Fitting a minibinder to a Siphonobacter methyltransferase

The surface this binder covers takes in a helix, the loop leading into it and part of a neighbouring sheet, with aromatic side chains set among charged and polar ones. It belongs to methylated-DNA--[protein]-cysteine S-methyltransferase, a DNA repair enzyme, from Siphonobacter.

Target sequence: METPPYVSYYESPLGWMELRATSEKLTSSRFVSERGKQVFHPLLGDVQFQLNEYFAGKRKAFDLPLSLEGTAFQQKVWQQLRNLPYAGTISYIALARETGDEKATRAVAAANAKNHIALIVPCHRVIGSDGRPVGYAWEIWRKRWLLQHEQRYSGVGQLWLF

Starting minibinder, 68 residues: QNDEDEEYKLSITLGGGIMIQYVDGDTTVEDILGFMDWLLKKSKDDEEDRKAVAKMVKILNKFIKKKQ

Modelled complex:
């Protein structure tokens, strides 16, 4: 399968992010170890601009055209993620319930882990209901950082509660 | 890394945040023009953004001249 032709690299507080797009839609966002070569497109300029606003605490929702390729179940899970409010969290069991079957917790966790668009589709907002350290496709320390960041700028709750 | 091509890290404050763009020997005129067009469109409605973009456009035009 062909890689989308446009790629940019964003230097985030959490390391490099690789951003890939078609001429119309963002197709992936992921953390990578180093910057690669770029093929600029204005859409990727908009993505980087919104990421700047997010990390500055000024943006609480992304407004970007996304392409999410996956099974119907995966797309259902990812769409539910997109409905999660800033600084809001949901347990894996509650997310499974939202997809219509609370017994599908493992399948929901697997779909969450296969999210192609880090941060913008907020898979980091899904947490364990029992406090277990559930993984993150791009390492747990980044997930923890993002959750703390959003709490800091939300003006509501605090994330340190054990 | 293994060549003598110059790499430039261009930084501009736009909309209250910092935008970074890299320019090196592999950067094409088309890439630079695309970035410049995006900057002009993004800054259209804010005077401070327009001032910052005007400075960046001058820099980007120098890169275009070098590659032509």

The binder meets this surface mainly through its first two strands and its first helix. Each trial mutates the current lead, meaning the best design so far. All structures and binding changes here are computational predictions, not laboratory measurements.

1. How does D24W/K42W compare with the starting design, where the binder's loop residue Asp24 grazes target Arg35 and its helix residue Lys42 forms a salt bridge with target Asp46 while resting on Phe49? It probably performs far worse. No reliable binding arrangement emerges. Trading two charges for bulky rings may disrupt the fit, but neither mutation can be blamed alone.

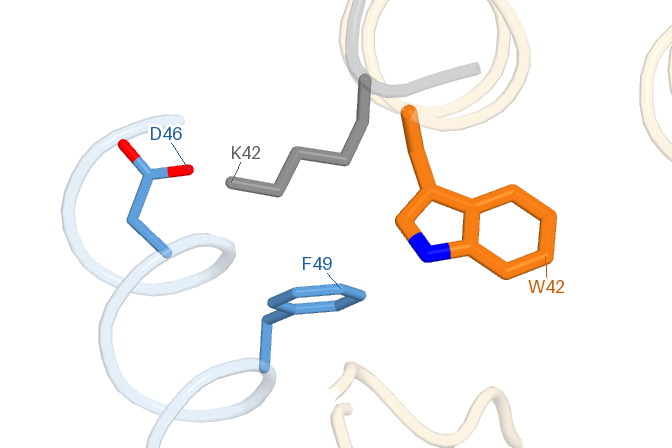
K42W is overlaid on the starting pose, with the old side chain in gray, the new one in orange and target Asp46 and Phe49 in blue. Only one of the repeated predictions is pictured each time, with dashes for its possible hydrogen bonds; only those that persist from model to model count as bonds in the text.

2. Tyr22, on the binder's second strand, hydrogen bonds to target Glu11 and lies against Trp16 and Arg35. Is predicted binding stronger or weaker with Y22P? Much weaker, with no convincing placement on the target. Proline lacks the aromatic ring, the hydroxyl and the backbone NH, so it may both remove contacts and distort the strand.

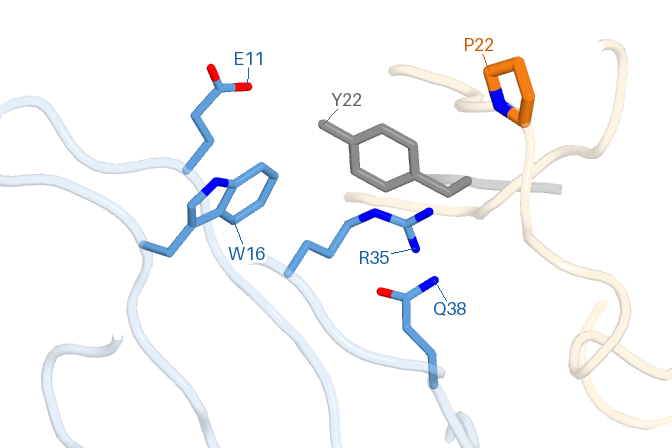
Y22P is overlaid on the starting pose beside target Glu11, Trp16, Arg35 and Gln38.

3. The binder's loop residue Gly16 just reaches target Lys58, and its helix residue Gly34 skims target Phe40 and Pro42. Is G16E/G34W at least as good as the current lead? No, it is predicted to fall far short, and the complex becomes uncertain. Tryptophan may crowd the target, or the binder's loop may need glycine's flexibility.

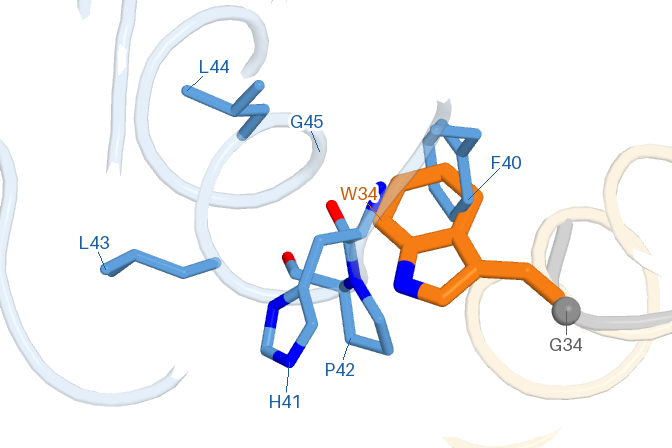
G34W is overlaid on the starting pose against the target stretch from Phe40 to Gly45.

4. How does K42F fare, replacing only the binder lysine that touches target Asp46 and Phe49? It probably does much worse than the current lead. The binder has no dependable position. Phenylalanine could in principle pair with Phe49, but here it seems a poor substitute for a flexible, charged chain.

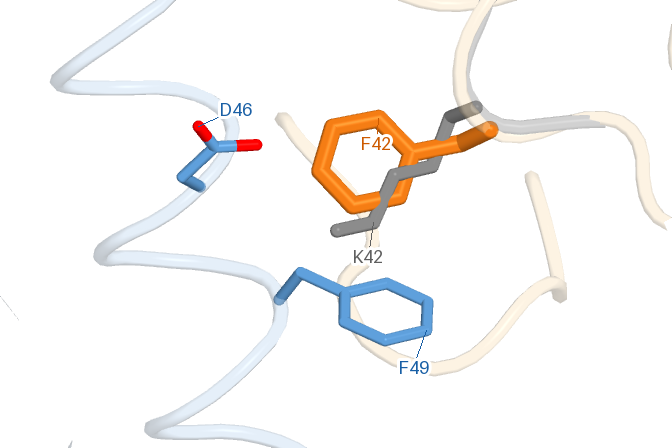
K42F is placed on the starting pose near target Asp46 and Phe49.

5. Does K42N, which puts a small amide in place of that same contact with target Asp46 and Phe49, strengthen or weaken binding? The prediction is far weaker binding, again without a settled complex. Asparagine is neutral and short, which suggests that polarity alone cannot replace lysine's reach or charge in this design.

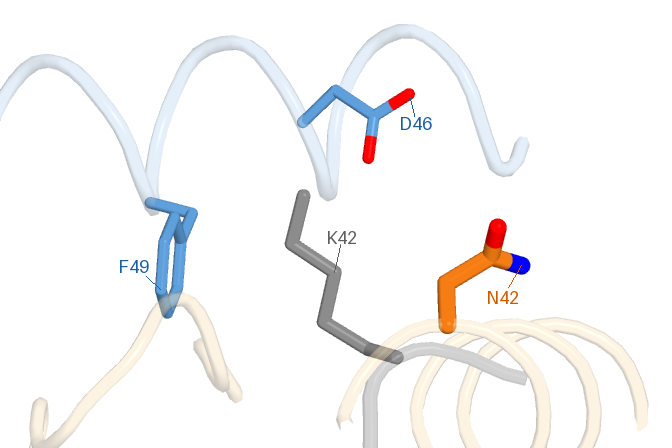
K42N is placed on the starting pose near target Asp46 and Phe49.

6. Asp31, in the binder's first helix, only brushes target Gln38, Val39 and Phe40. Can D31S keep up with the current lead? No, its computed binding is far poorer, with no trustworthy arrangement. Such faint contacts do not explain so large a loss.

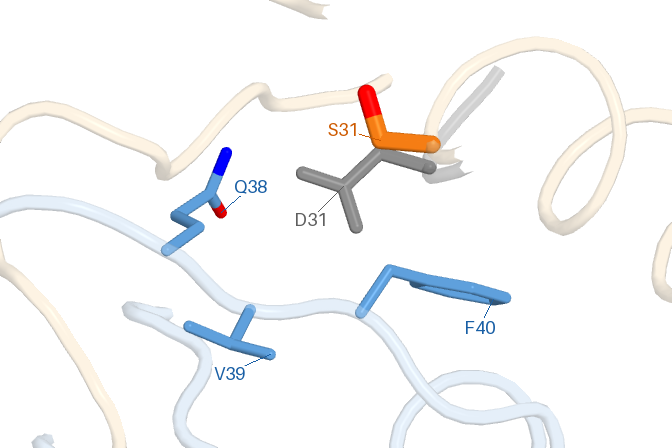
D31S is superimposed on the starting pose by target Gln38, Val39 and Phe40.

7. What is the effect of Y22D, which replaces the binder tyrosine touching target Glu11, Trp16 and Arg35? It probably leaves the binder far behind the current lead. No clear complex forms. Although aspartate might attract Arg35, it gives up the ring's broad surface and could repel Glu11.

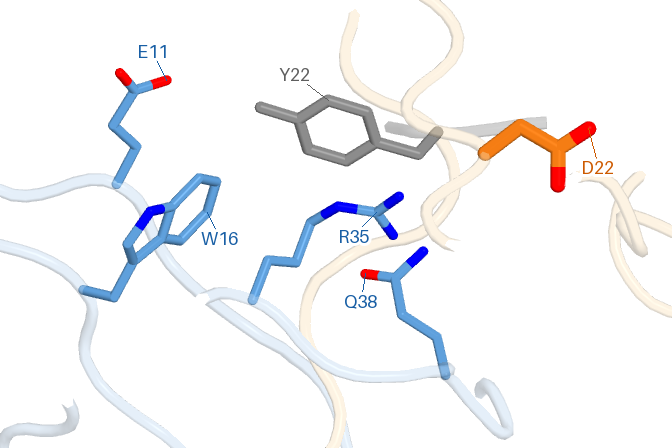
Y22D is superimposed on the starting pose by target Glu11, Trp16, Arg35 and Gln38.

8. Y22R swaps the same tyrosine, beside target Glu11, Trp16 and Arg35, for a positive residue. Is modelled binding stronger or weaker? Far weaker, and the binder's placement is unresolved. Since proline and both charges do poorly, the site likely depends on tyrosine's combination of flat ring and hydroxyl.

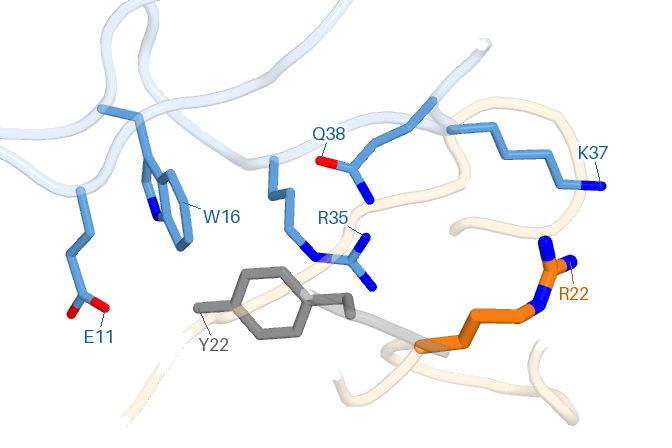
Y22R is overlaid on the starting pose among target Glu11, Trp16, Arg35, Lys37 and Gln38.

9. The binder's loop residue Asp26 leans on target Lys37 and pairs with its charge, while binder Lys42 meets target Asp46 and Phe49. Does D26T/K42R clear the bar set by the current lead? No, it is predicted to miss widely, with no reliable complex. Threonine cannot keep the salt bridge, and arginine keeps lysine's charge but changes its shape. Either could be responsible.

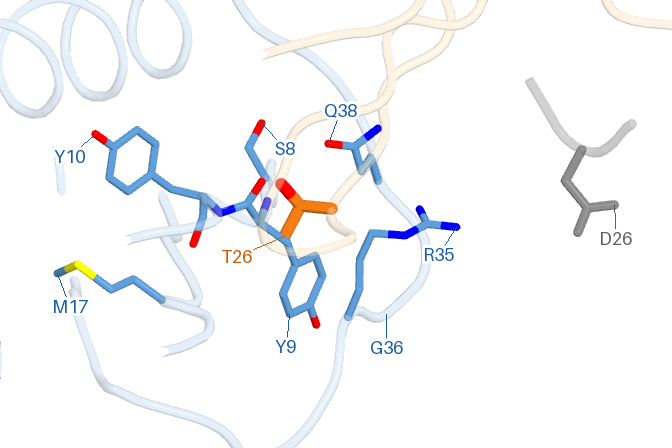
D26T is overlaid on the starting pose near target residues including Tyr10, Met17, Arg35 and Gln38.

10. Leu14, on the binder's first strand, sits against target Phe49. How does L14W compare with the current lead? It probably matches it. Tryptophan keeps the Phe49 contact and adds a backbone hydrogen bond to target Asn52, apparently for little net benefit. The starting design stays in front.

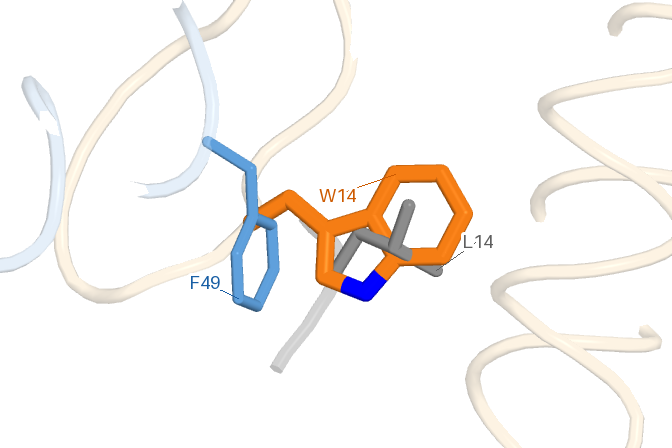
L14W is shown beside target Phe49.

11. Ile18, on the binder's second strand, makes a backbone hydrogen bond to target Asn52. Is binding stronger or weaker with I18T? Much stronger, by prediction, and this becomes the current lead. Threonine keeps the same bond, while binder Lys42 loses its salt bridge to target Asp46, so that bridge appears dispensable here. The contacts do not explain the gain. Perhaps threonine retains a branched, strand-friendly shape while better suiting polar surroundings.

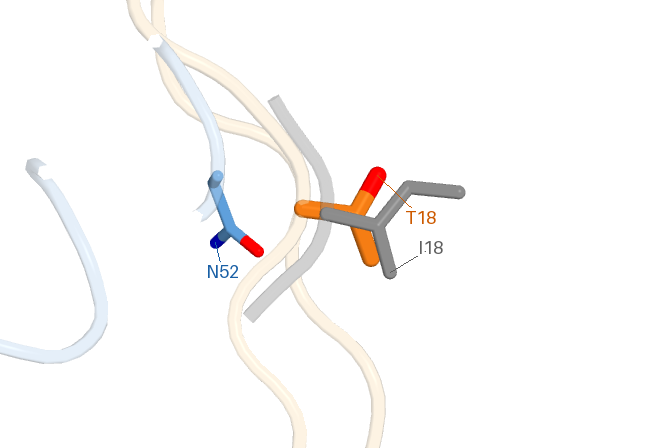
I18T is shown beside target Asn52.

12. Gln21, further along that binder strand, lightly touches target Gln38 and Phe40. Is Q21V at least the equal of the current lead? No, it is expected to bind less well and is dropped. Valine makes no lasting contact with the target, and binder Met19 loses its packing against target Phe49. The shorter side chain may be unable to span the gap.

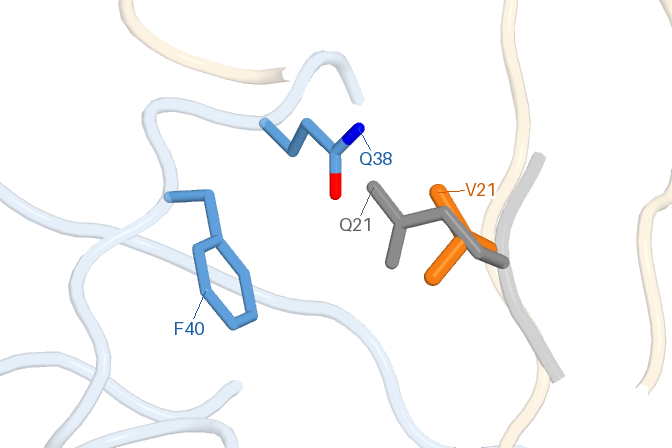
Q21V is shown with target Gln38 and Phe40.

13. Gly17, on the binder's second strand, scarcely reaches target Phe49 and Asn52, while Phe35 in its first helix rests on target Phe40. How does G17I/F35I measure up? It probably outperforms the current lead, and both mutations carry forward. Ile17 nestles against target Phe49, Asn52 and Glu53, and Ile35 maintains the Phe40 contact. Filling the space beside glycine is a plausible cause, though neither mutation is tested alone.

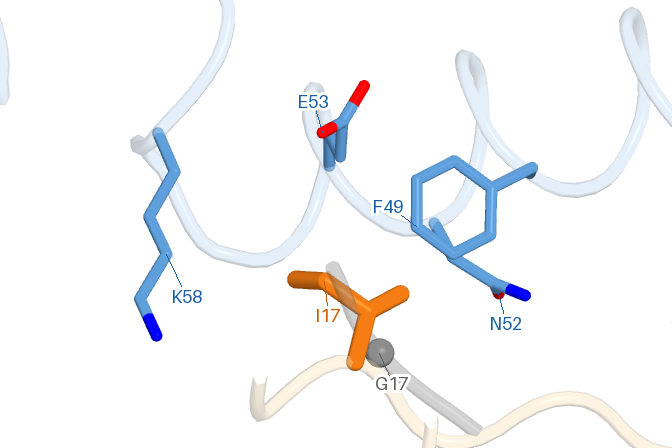
G17I is shown with target Phe49, Asn52, Glu53 and Lys58.

14. Does G34N, at the binder helix glycine that skims target Phe40 and Pro42, make binding stronger or weaker? Neither, as the prediction is about equal, and the current lead stands. Asparagine packs against both residues, and binder Tyr22 gains a backbone hydrogen bond to target Gln38. The cost of shielding a polar amide from water may offset these additions.

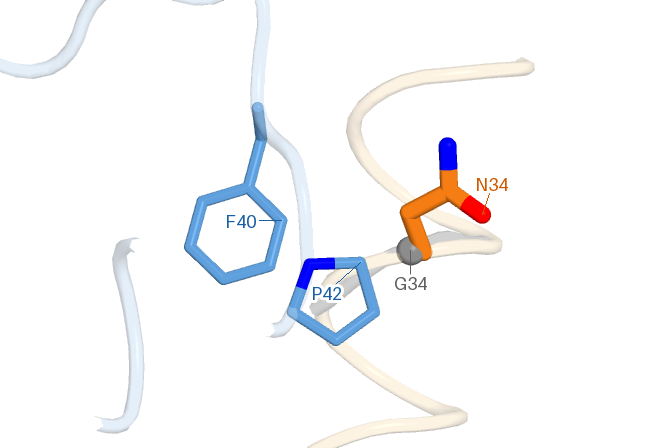
G34N is shown against target Phe40 and Pro42.

15. In the binder's first helix, Lys41 has no consistent target contact and Lys42 lies on target Phe49. Does K41R/K42F hold its own against the current lead? No, its predicted binding is weaker, so both lysines stay. Arg41 grazes target Pro42, and Phe42 still meets Phe49. The earlier K42F result makes phenylalanine the likelier cause, perhaps because it removes a positive charge near an acidic part of the target, but arginine may contribute.

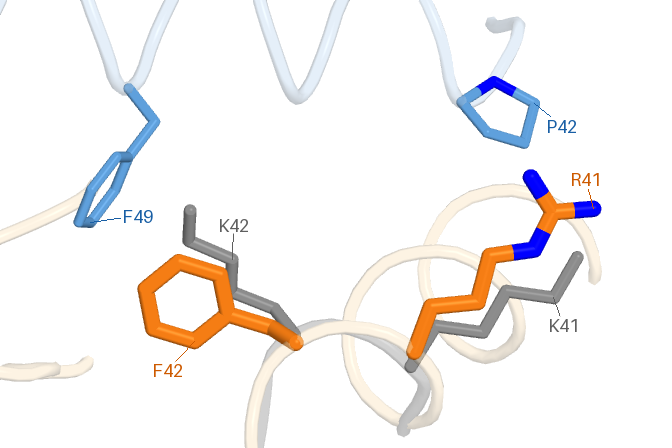
K41R/K42F is shown with target Pro42 and Phe49.

16. Ile20, on the binder's second strand, makes only glancing contact with target Gln48. What does I20T do to binding? It probably leaves it level with the current lead, which keeps its isoleucine. Threonine touches Gln48 just as faintly, suggesting that neither side chain contributes much to the interface.

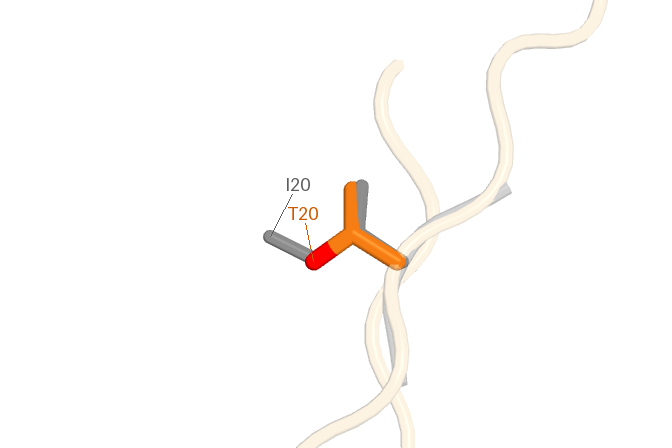
I20T is shown with no target residue close enough to draw.

17. In the current lead, binder Gln21 brushes target Gln38, Phe40 and Gln48. Is computed binding stronger or weaker with Q21F? Stronger, and the mutation is kept. Phe21 settles against target Phe40, binder Tyr22 gains a backbone hydrogen bond to target Gln38, and binder Trp38 stops packing against target Asp46 but still hydrogen bonds to it. The ring likely supplies a nonpolar contact that glutamine only approaches and valine cannot reach.

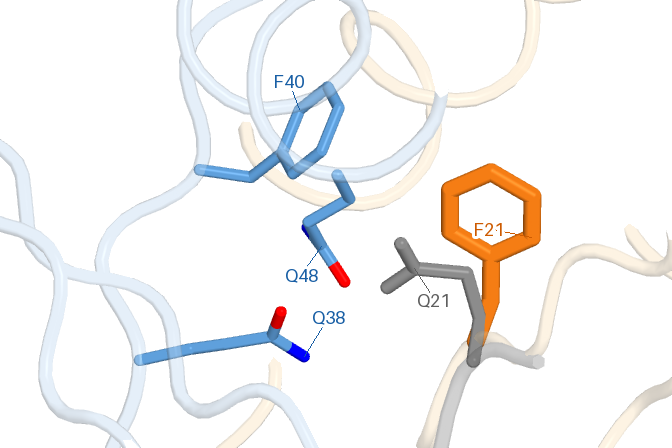
Q21F is shown with target Gln38, Phe40 and Gln48.

The best design overall carries G17I/I18T/Q21F/F35I. It is predicted to bind far better than the starting design, and its interface is modelled with confidence.

Final sequence: QNDEDEEYKLSITLGGITMIFYVDGDTTVEDILGIMDWLLKKSKDDEEDRKAVAKMVKILNKFIKKKQ

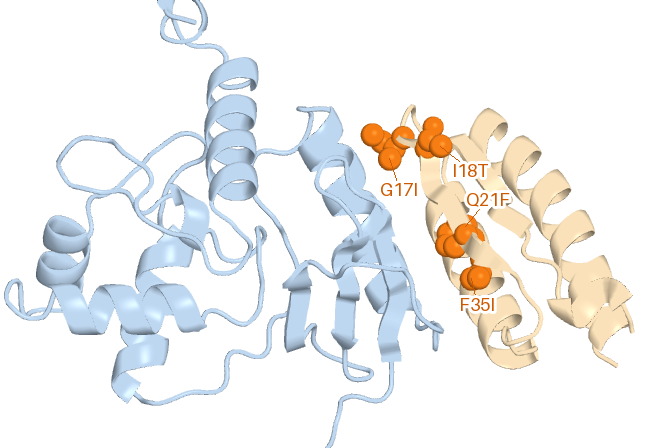
The whole final complex shows the target in pale blue and the binder in pale orange, with side chains that differ from the start as orange spheres.

What does this target want from a binder? The predictions favor nonpolar cover for its Phe40 and Phe49. Binder Phe21 and Ile35 meet the first, Ile17, Met19 and the chain of Lys42 meet the second, and Trp38 spans both while hydrogen bonding to target Asp46. They also favor small, polar threonine at binder position 18, whose backbone bonds to target Asn52, and tyrosine at 22, facing target Glu11, Trp16 and Arg35.

Around that core, the modelled interface uses complementary charges: binder Glu7 and Asp24 pair with target Arg35, and binder Lys9 with target Glu11. Binder Asp31, which ends up hydrogen bonded to the backbone of target Phe40, is also worth keeping.

On the binder, the predictions argue against proline, aspartate or arginine at 22, serine at 31, valine at 21, and phenylalanine or asparagine at 42. Tryptophan at 24, 34 or 42 and the D26T/K42R combination are suspect too, though the evidence comes only from paired mutations. Added contacts alone are no guarantee, since L14W and G34N both make more without improving predicted binding.